# Nanobody design against CutA

The target is the divalent-cation tolerance protein CutA from Rhabditomorpha.

Target sequence: MAASLGSVLSRMSNLRIVYVTAPSKDVAVKIARAAVENKVAACVNIIPSVTSVYEWEGKLHEDSEVVMIFKTQEQRVEELYKVVMANHTYEVPAFVSIATDAVSSPYAQWLLDQTK

Starting nanobody, numbered sequentially along the chain: QVQLQESGGGLVQAGGSLTLSCAVSGLFPYRRPMGWFRQAPGKEREFVAAISAKGNATYYTDSVKGRFTISRDNAKNTVFLQMNSLKPEDTAVYYCAAASSPYPSELELEERYAYWGQGTQVTVSS

Predicted complex (target, then binder):
């Protein structure tokens, strides 16, 4: 019987992961603290080193960046964007919202409680 | 196309001050981080200061912290370097530079910059 596995996961369509890059950990920590303090994200993971490869004006770039992973709900995504923009050093940073399929039920409830 | 022109260099006595300006002619599609580098005679060009595209983050090499201030006026497309408490070891040609893209990290690295001015001489007499 697999019904008990389904009950431990929430399939609420309004939970979001938001992906944002930043030029340094200092910038990322500033943004992350602002997001949590304003309750527009429940949690932010900061991945300290990624290599970003992209083309700009015909030239291939390789930059060292950090990644922020925000856990939030759909109703807070626009406010989260404003907090990110207010604290970010890029004029047009990457900001990508990703819908979740399933989140463990205790974590989903905590996430909603933190972003009320 | 986009060109950078420094001005404000000159001869000054130790302890004095100078303000360098960097006029950016032309427009980038997005604002770029900007930097100042300097090259003393017989030495490699070295990082001095950088400012983010929005002007809300600044970075300095250790030897100039507390003495130099980088700023920008995006309405006038101009970057400034205020140099106070100048020392003879600050003597160099100072170059303004613009980042290769609007997204670079590690702004102390020369390879992040694709647009360079011709340089302006700063000479600090003892």

All structures and effects here were computed by comparing predicted interfaces, and none was measured.

## The edges of the interface

The first mutant combined K54H and S105W. The binder's K54, in CDR2, hydrogen-bonded to the backbone of target M85 and H88 and lay against T89, Y90 and E91. Its S105, in CDR3, touched target P23 and bonded to the backbone of S64. Predicted binding fell sharply, and the binder could not be placed reliably. Histidine lacks lysine's reach and tryptophan is far bulkier than serine, so either could have disrupted the fit.

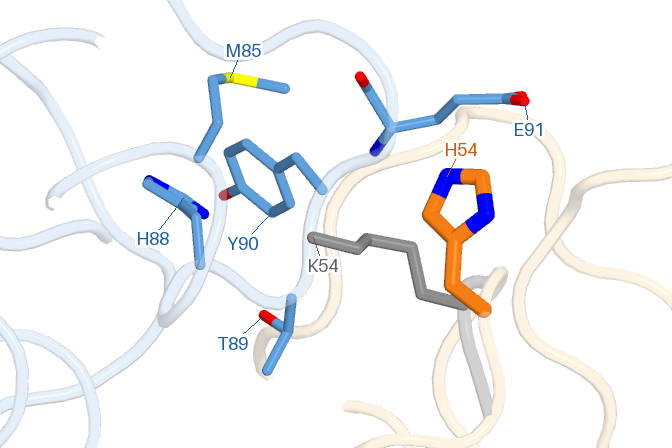
K54H laid onto the earlier pose near target M85, H88, T89, Y90 and E91, with the old side chain gray, the new one orange and the target blue. In every panel, a dashed line is a polar contact in that particular model; only those that persist from model to model count as bonds in the text.

Next came Y30N and N56S. The binder's Y30, in CDR1, rested on target W56 and V92, while its N56, in CDR2, touched target T89 and bonded to the H88 backbone. In the model, the pair appeared to impair binding. The pose was too uncertain to read contacts from, though smaller side chains might have given up both nonpolar packing and a hydrogen bond.

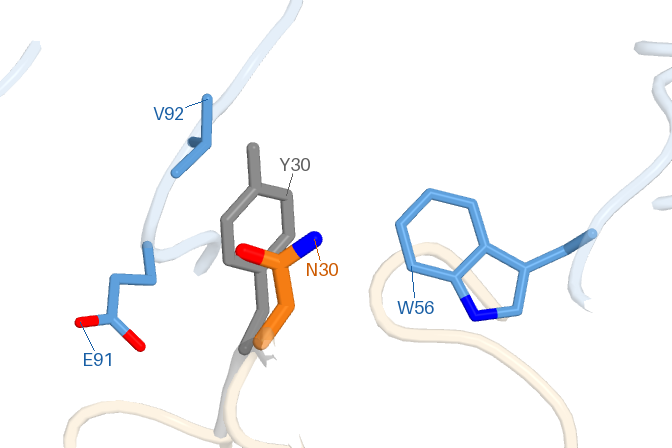
Y30N beside target W56, E91 and V92.

## The surface around target W56 and E57

S100K and Y115Q changed two CDR3 residues. S100 only grazed target W56, E57, K59 and H61, and Y115 hydrogen-bonded to E57. With both in place, the binder was predicted to roughly match the running best, still the starting design. K100 leaned on target H61 and Q115 made no lasting contact. Either the bond to E57 mattered little or the new packing offset its loss. Neither change was kept.

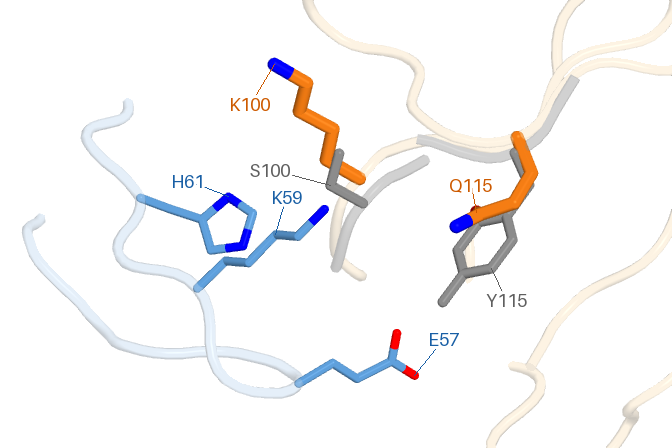
S100K and Y115Q with target E57, K59 and H61.

P29K and Y30F both fell in CDR1, where P29 brushed target E57 and Y30 covered W56 and V92. The pair appeared to boost predicted binding and became the running best. K29 now lay against target W56, and F30 kept both of tyrosine's contacts. Lysine's long hydrocarbon stem suits an aromatic face, and this nonpolar patch apparently did not need a hydroxyl, but the two contributions could not be separated.

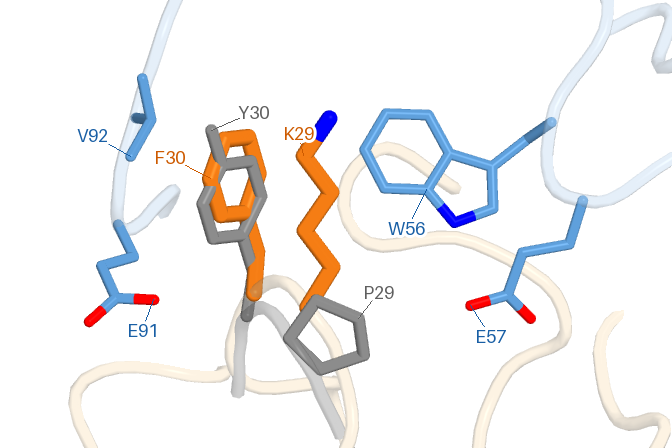
P29K and Y30F with target W56, E57, E91 and V92.

The following mutant carried R31L and S101I. In CDR1, R31 met target E91 through packing, a backbone hydrogen bond and a salt bridge. In CDR3, S101 bonded to target Y54 and sat against Y54 and W56. By the prediction, this variant probably bound much less strongly. L31 lost only the salt bridge. I101 added contact with target H61 but lost the hydrogen bond, and the binder's Y103 came off target W56. Extra nonpolar surface seemed a poor substitute for two specific polar interactions.

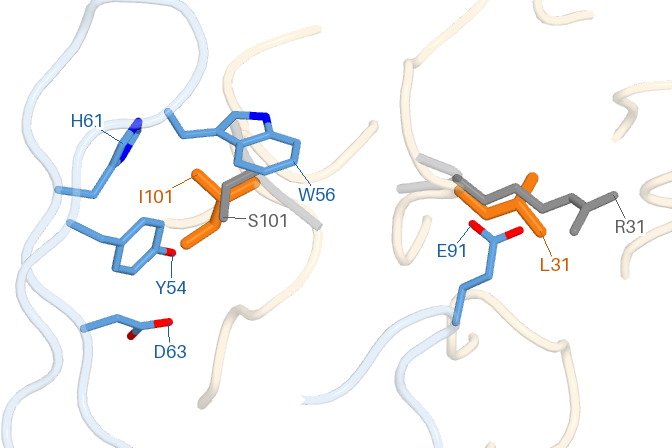
R31L and S101I with target Y54, W56, H61, D63 and E91.

S101Y and Y115N replaced the binder's hydrogen-bond partners for target Y54 and E57, respectively. They rendered the binder far less potent in the prediction. Y101 kept its packing, reached target H61 and D63 and bonded to D63, but it lost the bond to Y54. N115 held no stable contact, and the binder's K29 left target W56. Since losing the E57 bond had been tolerated earlier, I suspect that position 101 wanted a small residue able to bond to target Y54.

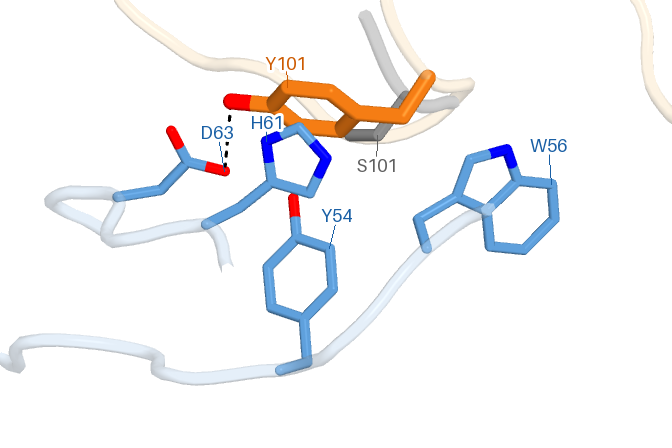
S101Y among target Y54, W56, H61 and D63.

R32Q and P104A came next. R32, in CDR1, formed a salt bridge with target E57, and P104, in CDR3, skimmed target P23, D63 and Y90. Predicted binding improved, making this the running best. Q32 gave up the bridge and only brushed target W56, while A104 kept the same light contacts. The contacts did not explain the gain, though removing a proline might have let CDR3 settle more comfortably.

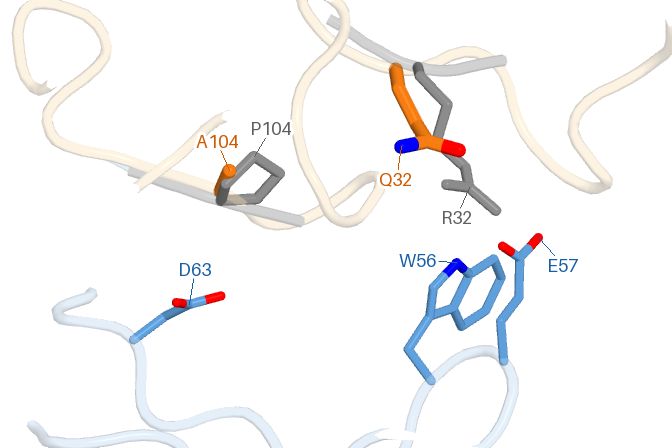
R32Q and P104A with target W56, E57 and D63.

F30Y and Q32R restored two original residues, where F30 lay on target W56 and V92 and Q32 hardly reached W56. The modelled effect on binding was about nil, and the mutant was not kept. Y30 packed as phenylalanine had, and R32 regained the bridge to target E57. Unless the changes cancelled, neither mattered much, which hinted that K29 and A104 lay behind the earlier gains.

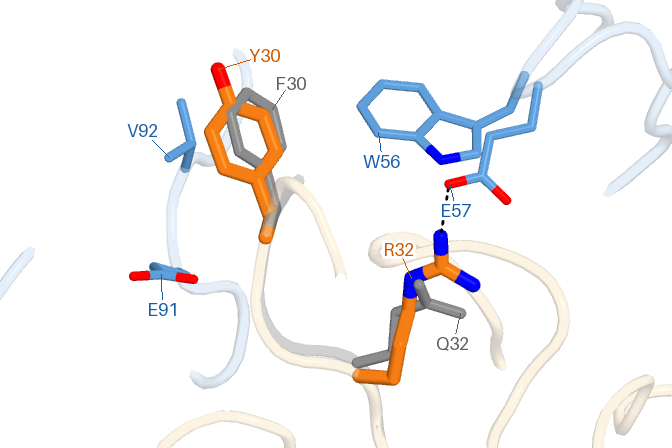
F30Y and Q32R with target W56, E57, E91 and V92.

## The CDR3 loop along target H61 to S64

Q32R was then paired with S105T. Q32 had only its slight contact with target W56, while S105 touched P23 and bonded to the S64 backbone. This binder was predicted to outperform the running best and replaced it. R32 again bridged to target E57, and T105 kept both of serine's interactions. Threonine retains the hydroxyl and adds a methyl, which may have fitted better against target P23, although S105T was never tested alone.

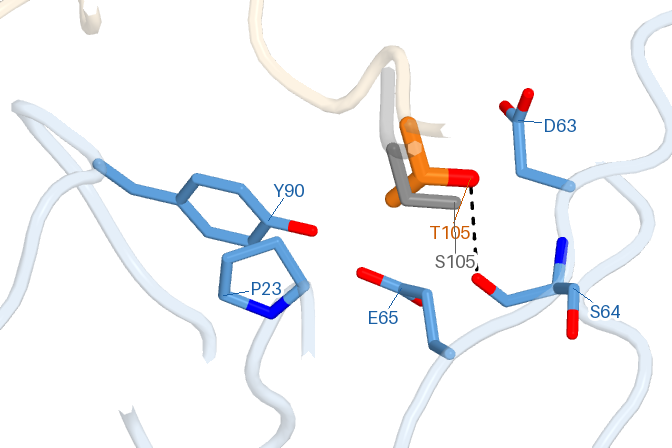
S105T with target P23, D63, S64, E65 and Y90.

S100P and E106G altered two marginal residues: S100 grazed target W56, E57 and H61, and E106 grazed S64. The pair appeared neutral in the model and was set aside. P100 rested on target H61, and G106 had no persistent contact. The binder's T105 gained a backbone hydrogen bond to target D63 and its R112 a salt bridge to the same residue, while its Y103 lost a backbone bond to target Y90. The gains and losses may have balanced.

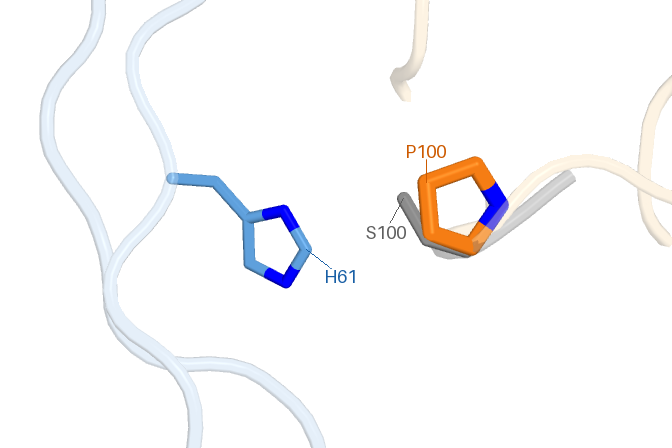
S100P beside target H61.

Another mutant joined T105A to E106G. T105 touched target P23 and bonded to the S64 backbone, which made it more engaged than E106, with its faint S64 contact. According to the model, the variant probably bound less strongly. A105 still touched target P23 but lost the bond, G106 made no regular contact, and the binder's N56 stopped packing on target T89. As E106G had just been tolerated, the missing hydroxyl was the likelier cause.

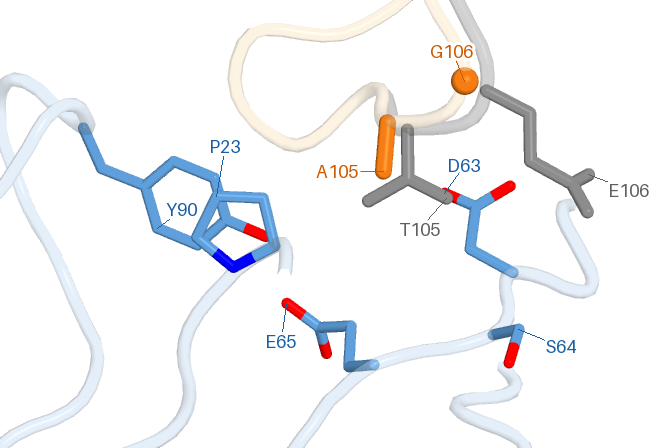
T105A and E106G with target P23, D63, S64, E65 and Y90.

T105A was also tried with E110P, replacing the threonine at target P23 and S64 along with a CDR3 glutamate that had no consistent target contact. This made the binder less potent in the prediction. P110 stayed clear of the target, while the bond to target S64 and the packing of binder N56 on target T89 disappeared again. The same losses with a different partner strengthened the case for a hydroxyl at 105.

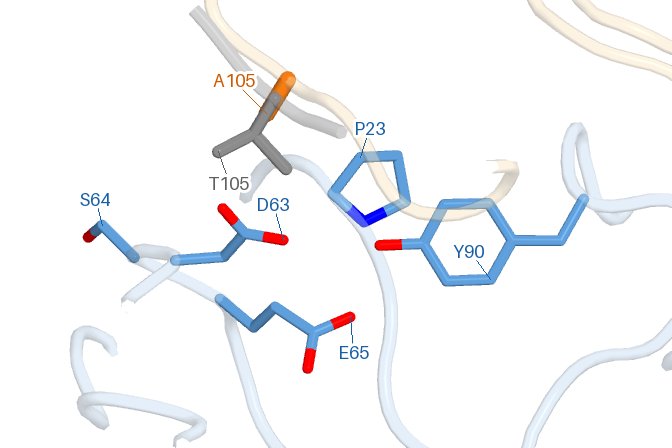
T105A with target P23, D63, S64, E65 and Y90.

## The aromatic patch and its surroundings

S52L and P102L introduced two leucines. S52, in CDR2, sat against target T89, and P102, in CDR3, against W56. Predicted binding was greatly reduced. Both leucines kept those contacts, but the binder's K29 and Y103 came off target W56, and Y103 lost its backbone bond to Y90. Added bulk or the loss of proline's rigidity may have displaced the neighbors.

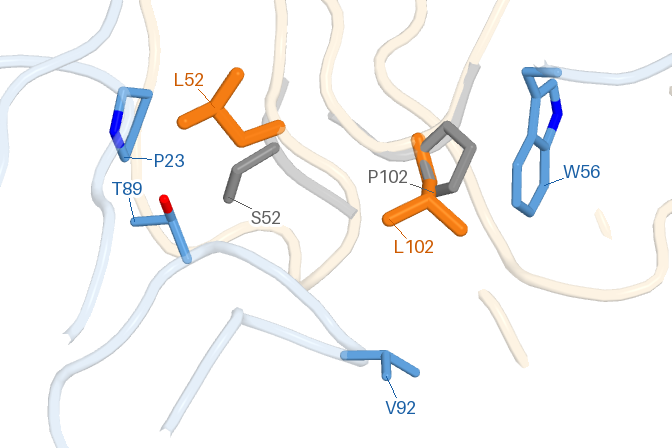
S52L and P102L with target P23, W56, T89 and V92.

F30Y was next combined with Y103R. F30 covered target W56 and V92. Y103, in CDR3, packed against target Y54, W56 and Y90, bonded through its backbone to Y90 and also bonded to the V92 backbone. As modelled, the changes appeared to weaken binding. Y30 kept its contacts. R103 held on to target Y90 and formed a salt bridge with E65, but lost Y54, W56 and V92, and the binder's K29 also left W56. The new charge pair apparently could not replace a ring among aromatic residues.

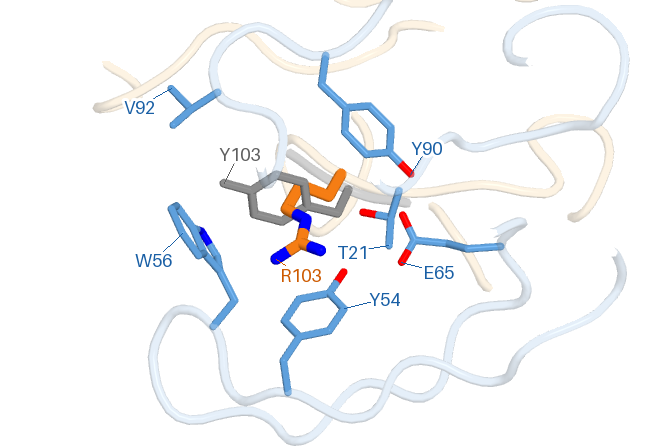
Y103R with target T21, Y54, W56, E65, Y90 and V92.

Y103F and Y115S changed the tyrosines that bonded to the target's V92 backbone and E57. With these in place, the binder was predicted to fall far short of the running best. F103 kept the aromatic packing and the backbone bond to target Y90 but lost the bond to V92, and S115 lost E57. The binder's R112 gained a bond to the target E62 backbone and a salt bridge to D63, which did not compensate. The hydrogen bond from side chain 103 looked important, though Y115S may have shared the blame.

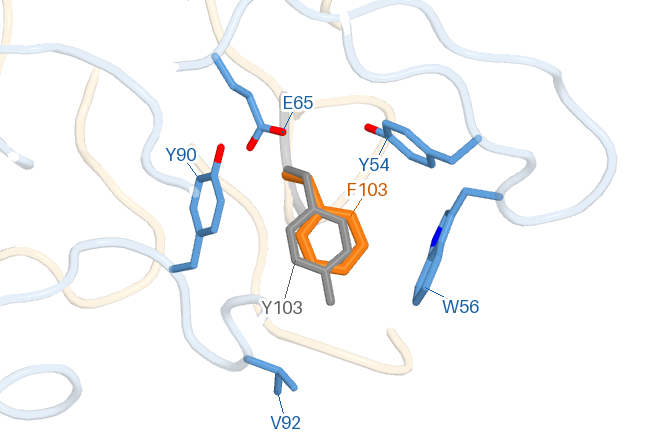
Y103F with target Y54, W56, E65, Y90 and V92.

S100P and E110P put prolines where S100 lightly touched target W56, E57 and H61 and where E110 had no regular partner. The computed effect appeared neutral, so neither was kept. P100 again rested on target H61, P110 stayed out of contact, and the binder's Y103 again lost its backbone bond to target Y90. Tolerance of E110P here further implicated T105A in the earlier decline.

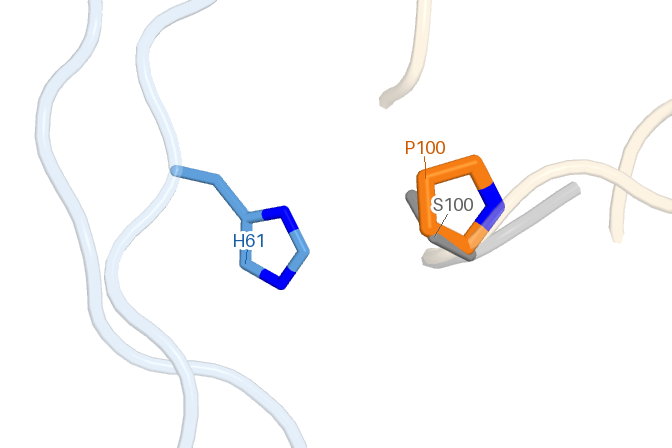
S100P next to target H61.

F30M and Y103W replaced the ring on target W56 and V92 and the ring among target Y54, W56 and Y90. The variant probably bound about as strongly, going by the prediction, and was not adopted. M30 kept the nonpolar packing, and W103 preserved all of tyrosine's contacts, including the bond to the target V92 backbone. Tryptophan's ring NH can donate a hydrogen bond, which may explain why this mutant fared better than the one with F103.

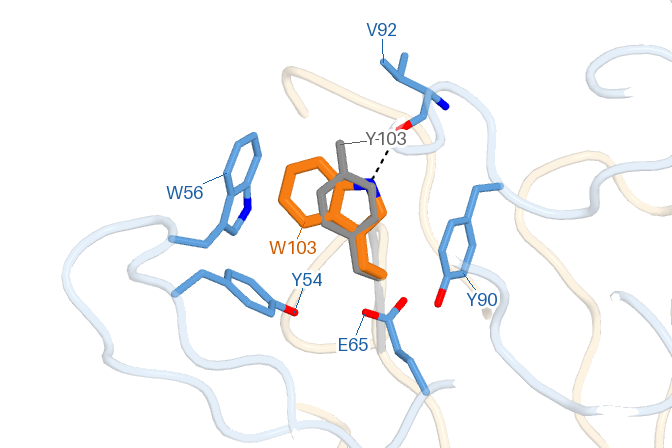
Y103W with target Y54, W56, E65, Y90 and V92.

F30W and Y103D changed the same two rings, at target W56 and V92 and in the aromatic patch. They left the binder far less potent in the prediction, with no trustworthy pose. Aspartate would put a short, charged group among aromatic rings and near target E65, a plausible mismatch, but W30 might also have been too large.

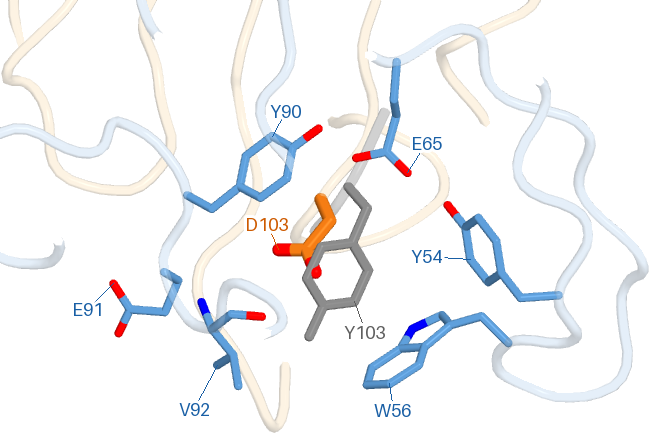
Y103D with target Y54, W56, E65, Y90, E91 and V92.

## What this target wants

The best design overall carried P29K, Y30F, P104A and S105T, with R32 restored. It was predicted to bind far better than the start, with moderate confidence in the interface.

Final sequence: QVQLQESGGGLVQAGGSLTLSCAVSGLFKFRRPMGWFRQAPGKEREFVAAISAKGNATYYTDSVKGRFTISRDNAKNTVFLQMNSLKPEDTAVYYCAAASSPYATELELEERYAYWGQGTQVTVSS

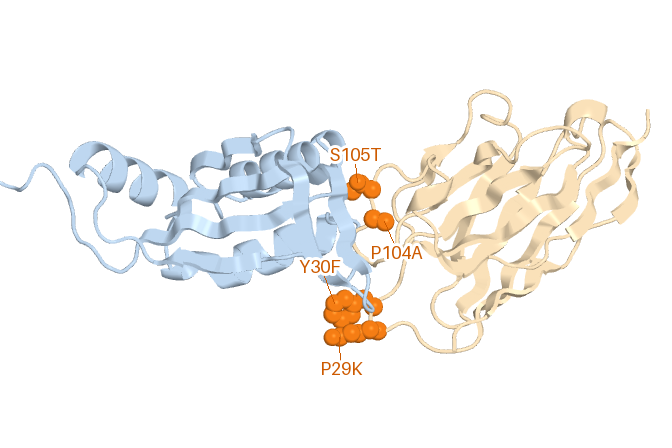
The final complex, with the target pale blue, the binder pale orange and side chains that differ from the start as orange spheres.

The predictions favored an aromatic hydrogen-bond donor, tyrosine or tryptophan, at binder position 103, packed among target Y54, W56 and Y90 and bonded to the V92 backbone. Around target W56 they favored the binder's K29 and P102, with phenylalanine, tyrosine or methionine at 30. Small hydroxyl residues suited binder positions 101 and 105, facing target Y54 and the S64 backbone, and the best design had alanine at 104.

On the target's M85 to E91 stretch, the predictions supported keeping the binder's R31, S52, K54 and N56, although each was only changed alongside another residue. Binder positions 32, 100, 106 and 110 looked more forgiving, and the evidence on 115 was mixed. The changes to avoid, on these predictions, were adding bulk at the binder's small contact residues, removing the hydrogen bonds at 101, 103 and 105, and putting a charge in place of the ring at 103.